The target was inorganic pyrophosphatase from Propionibacterium freudenreichii.

Target sequence: MGDKGFNTSFEGPLFRELLSRPVRLDRPKGSRHPRFPSIVYPVDYGYVDLKSVDGEGLDVFVGTLPEHRVTGVILCLDLMKQELEPKVLISCTSEEIGIVRNFLEQELHMLVWSSSDAA

Starting minibinder sequence: MKKELREFIIEIAEKTIEKYLYYEEIVKKYENGEISEEDLKKARREHELANRLKRKIGILAYRKAIKALRKQ

Modelled complex:
């Protein structure tokens, strides 16, 4: 079964369609947060150009695994928006997933729930 | 609980993708002349309603999280 066995939910047709789309990395690793310049993105961040009515794409983090696949999902609650938004983790190692989770929670002060929180 | 939470996380991501794909399809049909401007306006209203519902779900998730923290 391997590691993919406990993550088989990411192989469905909707995630495959997401992966077929171009990713726009508007906040690459090492870039600064636009509002809080002391905050630096620890993993490539951007969006897939799947537009909602308000013009936002679907947020993604892109890691360093060689395979182009979804490796996690993090639901984020930004308390100002009061909105539960998914961030899809593409090609992120387990370490990168942890780094992203910590970044969102500790530096951006979001409430987060990771698909990797099964313990 | 852990399996249910993981399934919920994945379901929200899938539904978000599905909603965006549906809206994209409607826009393409309008641009191709396959549906009317009124049909496009209807789809935009439905999409906006879904976004407002996502906000309500976020509020409920927030209340759940606060309750869990207070039990520490």
């Amino acid at each position: 079964m391997g590691d993919k066995g406990f993550n088989t939910s990411f192989e469905g047709p909707l995630f495959r369609e997401l992966l077929s789309r171009p990713v726009r990395l508007d906040r690459p690793k090492g870039s600064r947060h636009p509002r809080f310049p002391s905050i630096v993105y620890p993993v490539d961040y951007g969006y897939v150009d799947l537009k909602s009515v308000d013009g936002e794409g679907l947020d993604v983090f892109v890691g360093t695994l060689p395979e182009h696949r979804v490796t996690g999902v993090i639901l984020c609650l930004d308390l100002m928006k009061q909105e539960l938004e998914p961030k899809v983790l593409i090609s992120c190692t387990s370490e990168e997933i942890g780094i992203v989770r910590n970044f969102l929670e500790q530096e951006l002060h979001m409430l987060v729930w990771s698909s990797s929180d099964a313990a | 609980m852990k399996k249910e939470l993981r399934e919920f996380i994945i379901e929200i991501a899938e539904k978000t993708i599905e909603k965006y794909l549906y809206y994209e399809e409607i826009v393409k049909k309008y641009e191709n002349g396959e549906i009317s401007e009124e049909d496009l306006k209807k789809a935009r209203r439905e999409h906006e309603l879904a976004n407002r519902l996502k906000r309500k779900i976020g509020i409920l998730a927030y209340r759940k999280a606060i309750k869990a923290l207070r039990k520490q």

Every structure and effect described here came from comparing computed predictions, and none was measured.

L21K/R55K/G58S was less likely to bind, by the model, than the starting design. Binder Lys21 still lay against target Glu17, as the leucine had, but Lys55 lost the arginine's hydrogen bond to target Gln82. The pose shifted, and binder Leu5, Lys54 and Ile59 also lost contacts. Lysine may have been a poor substitute for arginine's broader hydrogen-bonding group.

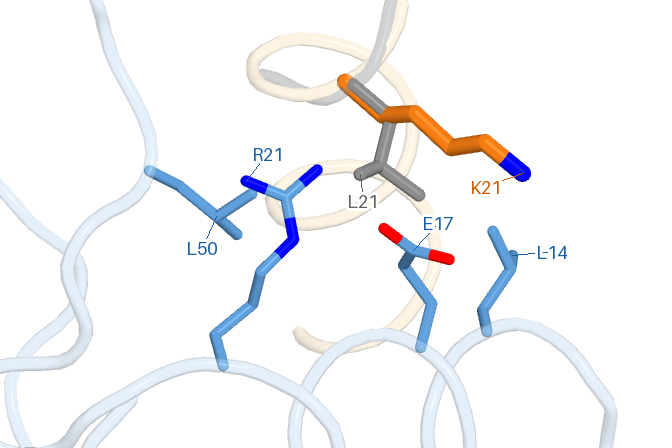
L21K near target Glu17 and Leu50, with the old side chain gray, the new one orange and target residues blue. Only one of the repeated predictions is pictured each time, with dashes for its possible hydrogen bonds; the description keeps to bonds found in a majority of the models.

Y20I/L21H/A61I brought a large predicted loss. Binder Tyr20 had rested on target Leu50, Ser52 and Leu58, while Ala61 only grazed target Trp113. The variant could not be placed reliably, so the idea that isoleucine covered less of the tyrosine's site remained an inference.

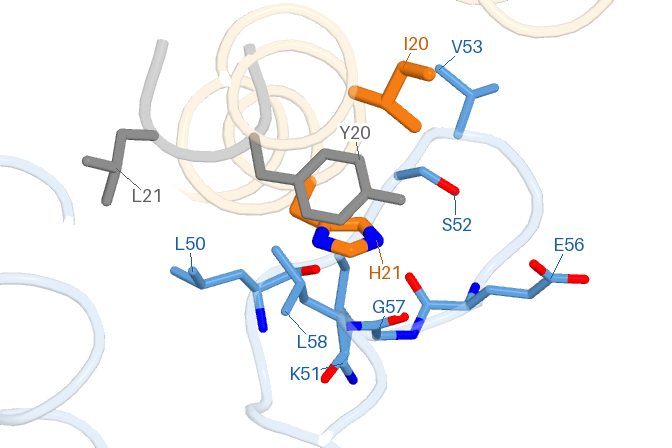
Y20I and L21H laid onto the earlier pose, near target Leu50, Ser52 and Leu58.

F8Y/I10M/E14I ranked far lower. In the parent sequence, Phe8 met target Leu75, Ile10 met target Phe10 and Phe15, and Glu14 met target Leu14 and Phe15. All three swaps thus fell on a hydrophobic surface, but without a dependable pose there was no telling which mattered.

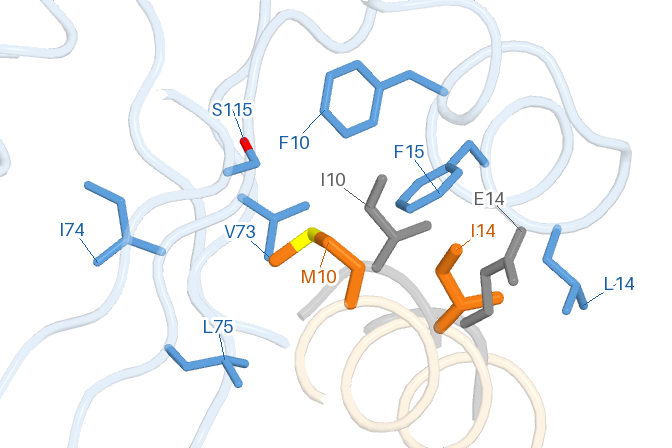
I10M and E14I laid onto the earlier pose, near target Phe10, Leu14 and Phe15.

K2L/Y23W/E48K/Y62F was a predicted gain and became the parent sequence. Binder Leu2 settled on target Ala118, and Trp23 kept the tyrosine's contacts with target Ser52 and Val53. Where binder Glu48 had no lasting partner, Lys48 reached target Val53 and formed a salt bridge with Asp54. Binder Phe62 traded target Leu77, Leu79 and Leu111 for Leu75, Leu84 and Trp113. The complementary charge and a ring without a hydroxyl among nonpolar neighbours both made chemical sense, though neither was tested alone.

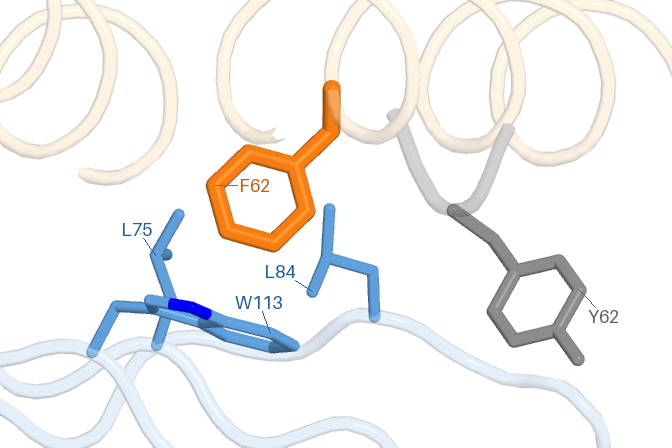
Y62F beside target Leu75, Leu84 and Trp113, with the old binder laid onto the new pose.

E14L/R44K/G58R ranked higher and was carried forward. Binder Leu14 kept the glutamate's contacts with target Leu14 and Phe15 and added Phe6, plausibly a better match than a carboxylate for that greasy patch. Binder Lys44 stayed on target Val53 but gave up the arginine's hydrogen bond to its backbone. Binder Arg58, like the glycine, only brushed target Leu84.

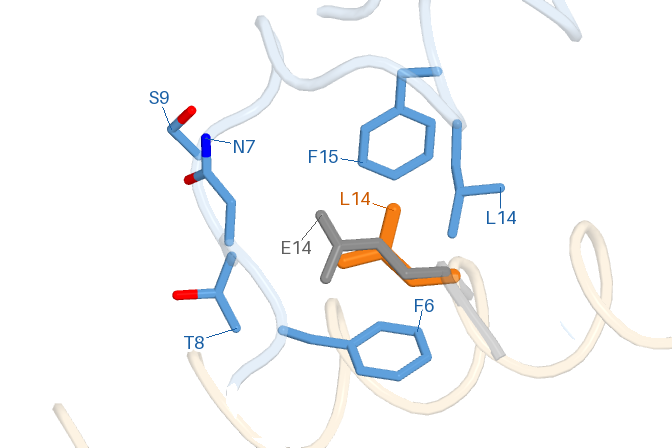
E14L beside target Phe6, Leu14 and Phe15.

F8M/A13Q/I17V/F62Y was expected to hurt badly. The binder adopted a different pose, with Met8 losing the ring's hold on target Leu75 and Leu84. Binder Gln13 left the alanine's place on target Phe15 and Val73, and Val17 left the isoleucine's place on target Leu14, Phe15 and Leu18. Binder Tyr62 moved off target Trp113 toward Leu77, Leu79 and Gln82. A long polar side chain at position 13 may not have fitted where a methyl group had.

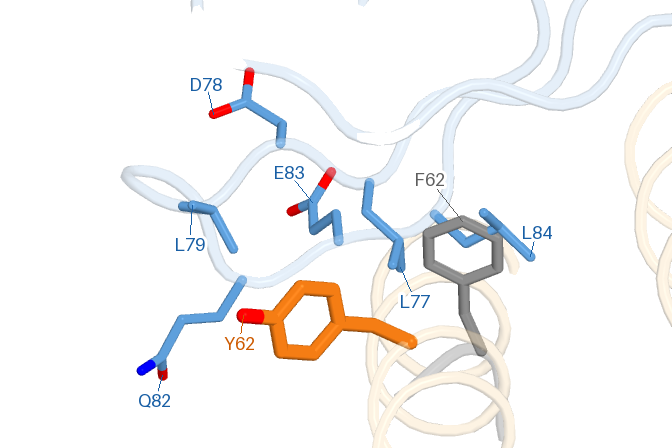
F62Y near target Leu77, Leu79, Gln82 and Leu84, with the old binder laid onto the new pose.

With L2V/A13K/L21F, the model found binding much less likely, and it offered no trustworthy pose. Binder Leu2 had touched target Ala118, and Leu21 had touched target Glu17 and Leu50. Putting a long, charged lysine in Ala13's place against target Phe15 and Val73 was a plausible culprit, though the other swaps could have contributed.

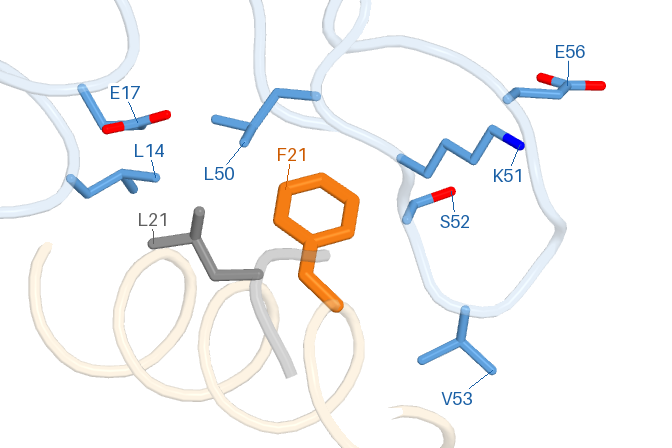
L21F near target Leu14, Glu17 and Leu50.

L2K/L21A/E24L came out as a predicted loss. Binder Lys2 let go of target Ala118, and Ala21 met target Leu14 instead of Glu17 and Leu50. Binder Leu24 could not make the glutamate's salt bridge to target Arg21 and lay against target Leu14 and Glu17. The pose shifted, taking binder Phe8 off target Leu75 and Leu84, which suggested that the lost charge pair had helped position the helix.

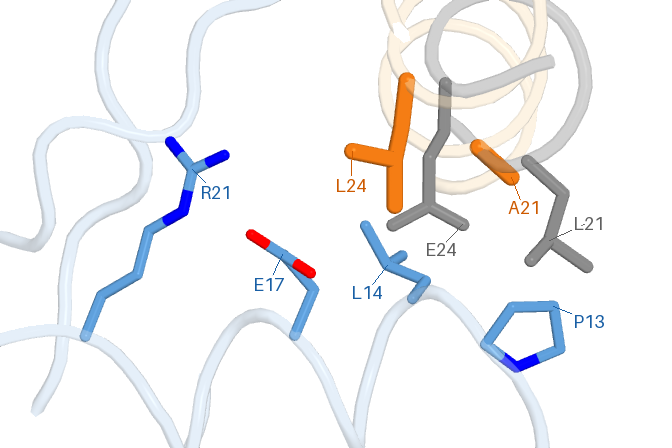
E24L and L21A near target Leu14, Glu17 and Arg21, with the old binder laid onto the new pose.

L2K/R6M/E11D ranked below the parent sequence. This time binder Lys2 stayed on target Ala118, and Met6 kept the arginine's contacts with target Ser115 and Ala118 while adding Phe6. Binder Asp11 lost only a glancing touch on target Asp3. Elsewhere contacts were both gained and lost, so they gave no clear explanation.

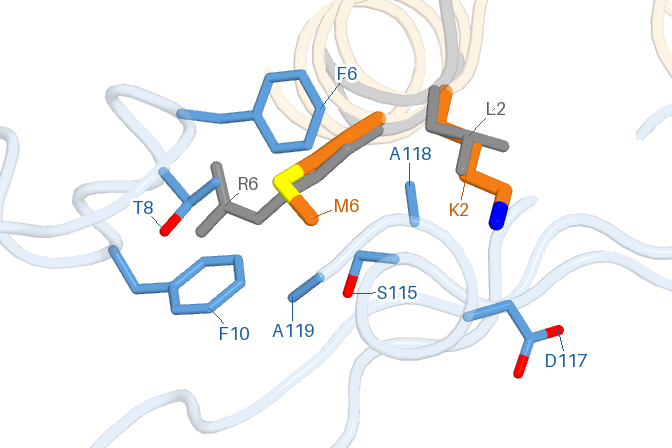
R6M and L2K near target Phe6, Ser115 and Ala118.

A13R/R58F/I59L produced a steep predicted loss, with no reliable placement of the binder. Binder Arg58 had been marginal to the interface, whereas Ile59 had lain against target Leu77, Gln82, Glu83 and Leu84. Arginine was another long, polar replacement for binder Ala13, reinforcing the suspicion that the site on target Phe15 and Val73 had no room for one.

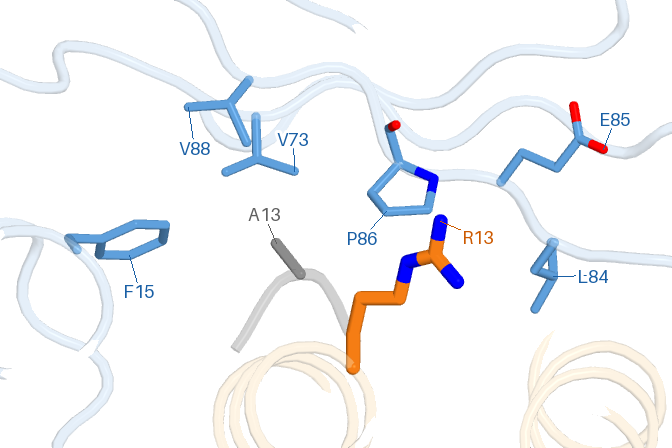
A13R laid onto the earlier pose, near target Phe15, Val73 and Pro86.

I12N/E18F/I59G was far less likely to bind, by the model. Binder Asn12 lost the isoleucine's contact with target Leu75, Phe18 only skimmed the target Leu14 that glutamate had rested on, and Gly59 kept none of the isoleucine's contacts. The salt bridge from binder Lys48 to target Asp54 also disappeared. Stripping hydrophobic bulk from both helices probably contributed, and glycine may have loosened the second helix as well.

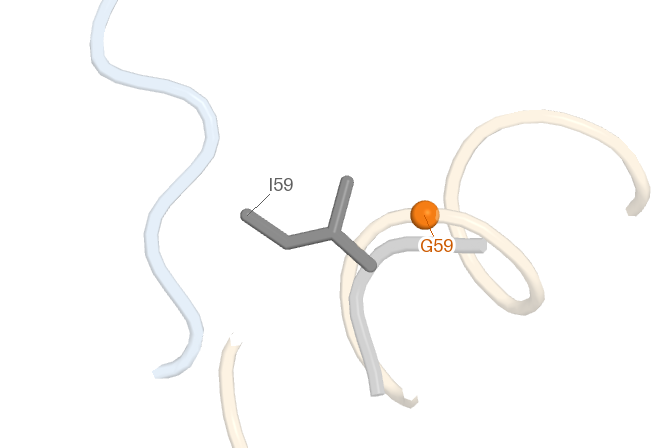
I59G, with the old binder laid onto the new pose and no target residue close enough to be drawn.

R6L/I17M/E24V was expected to hurt. Binder Leu6 kept target Ala118 but lost Ser115, and Met17 exchanged target Leu18 for Val73 and Pro86. Binder Val24 stayed on target Leu50 but gave up the salt bridge to Arg21. As in the variant carrying E24L, the pose shifted and binder Phe8 came off target Leu75 and Leu84, again hinting that the glutamate served as an anchor.

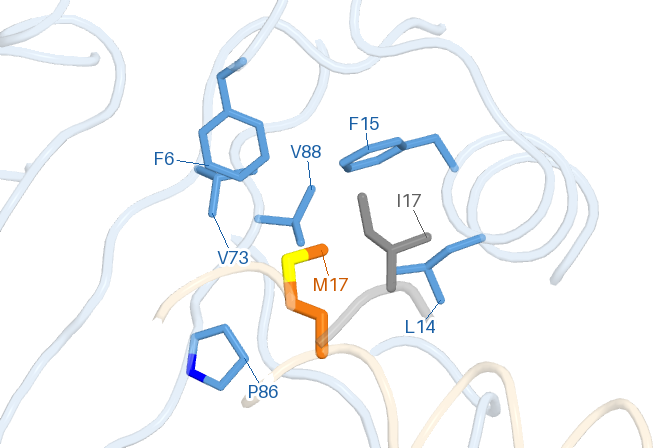
I17M near target Phe15, Val73 and Pro86, with the old binder laid onto the new pose.

I12V/I59L/K71A was more likely to bind, by the model, and became the parent sequence. Binder Val12 still met target Leu75, and Leu59 kept target Gln82 and Leu84 while dropping Leu77 and Glu83. Binder position 71 made no stable contact before or after. These contacts did not account for the gain. Its tolerance here did suggest that I59L had not been the main problem in A13R/R58F/I59L.

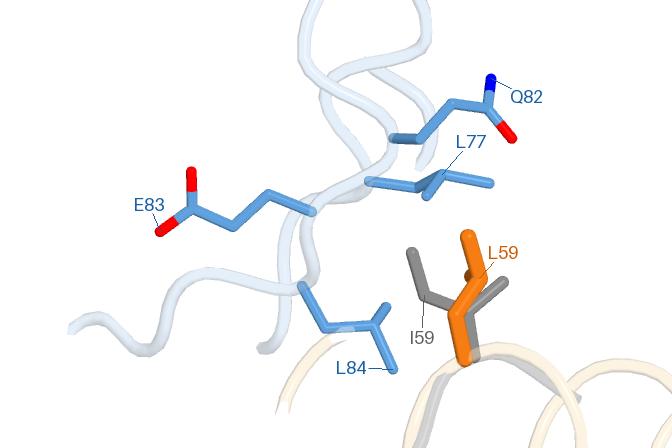
I59L near target Leu77, Gln82, Glu83 and Leu84.

L2E/L5D/Y20N ranked much lower. Binder Glu2 and Asp5 both lost the leucines' contact with target Ala118, whose methyl group offered little to a carboxylate. Binder Asn20 kept target Leu50 and Ser52 but no longer reached Lys51 or Leu58. The pose shifted, with binder Phe8 and Ile9 losing hydrophobic partners, presumably because the first helix was less well held at two separate places.

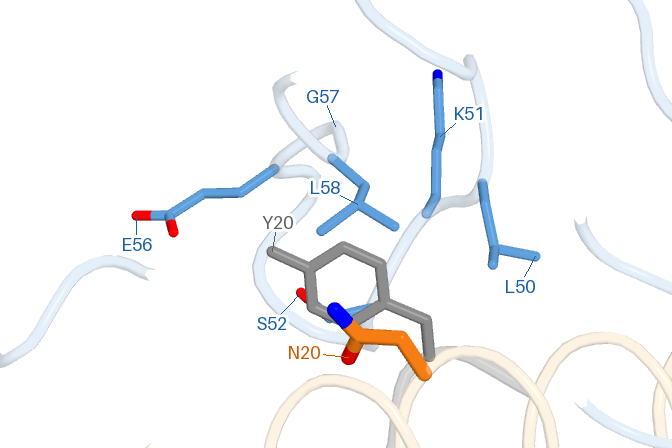
Y20N near target Leu50, Lys51, Ser52 and Leu58.

A large predicted loss followed L2S/I9M/L14H/I66F. Binder Ser2 gained a hydrogen bond to the backbone of target Ala118, but Met9 lost the isoleucine's contact with target Val73, and Phe66 lost the one with target Trp113. Binder His14 remained against target Leu14 and Phe15, bringing a polar ring to a nonpolar patch. The new hydrogen bond apparently could not make up for poorer hydrophobic fit.

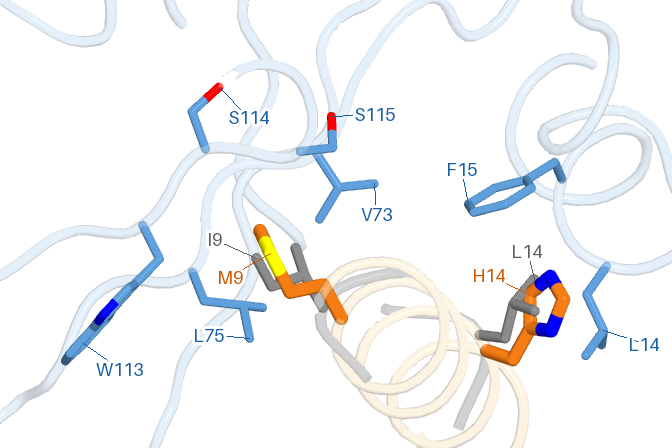
I9M and L14H near target Leu14, Phe15, Val73 and Trp113.

Y20F/L21R/F62L/I66V was expected to hurt considerably. Binder Phe20 and Leu62 kept their predecessors' partners, and Arg21 even added a salt bridge to target Glu17. Binder Val66, however, hardly reached target Trp113, and binder Arg63 lost its hydrogen bond to target Gln82. Smaller side chains may have covered the tryptophan less well, but the contacts explained little of so large a drop.

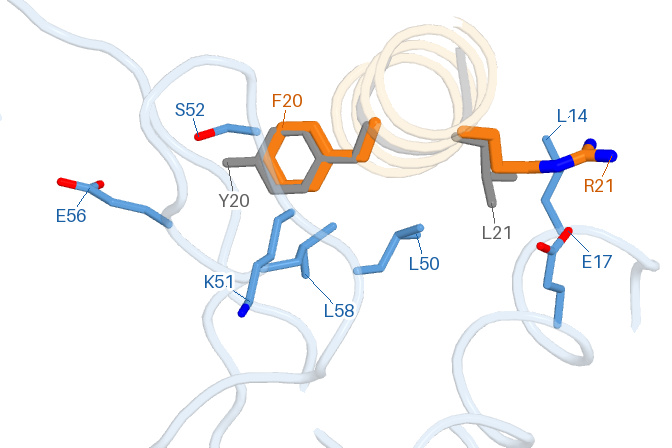
Y20F and L21R near target Glu17, Leu50, Ser52 and Leu58.

The best design overall combined K2L/Y23W/E48K/Y62F, E14L/R44K/G58R and I12V/I59L/K71A. It ranked far higher than the start, and its interface was predicted with confidence.

Final sequence: MLKELREFIIEVALKTIEKYLYWEEIVKKYENGEISEEDLKKAKREHKLANRLKRKIRLLAFRKAIKALRAQ

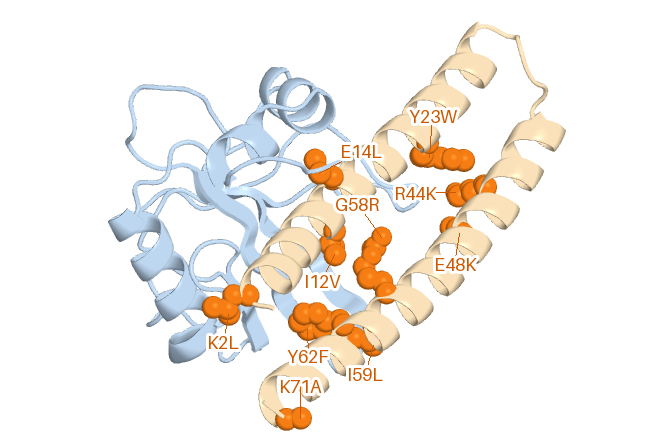
The whole final complex, with the target pale blue, the binder pale orange and side chains that differ from the start as orange spheres.

Since swaps always came in groups, the preferences at single positions remained inferences. The predictions favored a hydrophobic face on the binder's first helix: Phe8, Ile9 and Val12 over target Leu75, and Ile10, Ala13, Leu14 and Ile17 around target Phe15. Position 13 appeared to need a small side chain, as every variant with glutamine, lysine or arginine there ranked far lower. Binder Leu2 and Leu5 covered target Ala118, while Tyr20 and Leu21 rested on target Leu50, and no variant replacing either of that last pair ranked higher. On the second helix, the model favored Leu59 against target Leu84, with Phe62 and Ile66 against target Trp113.

Around this core, the predictions favored complementary charges: binder Glu24 with target Arg21, binder Lys48 with target Asp54 and binder Arg55 with target Glu83. They argued against crowding position 13, making the hydrophobic face more polar, removing the acid at 24 or the side chain at 59, and counting on a new hydrogen bond or salt bridge to offset lost packing.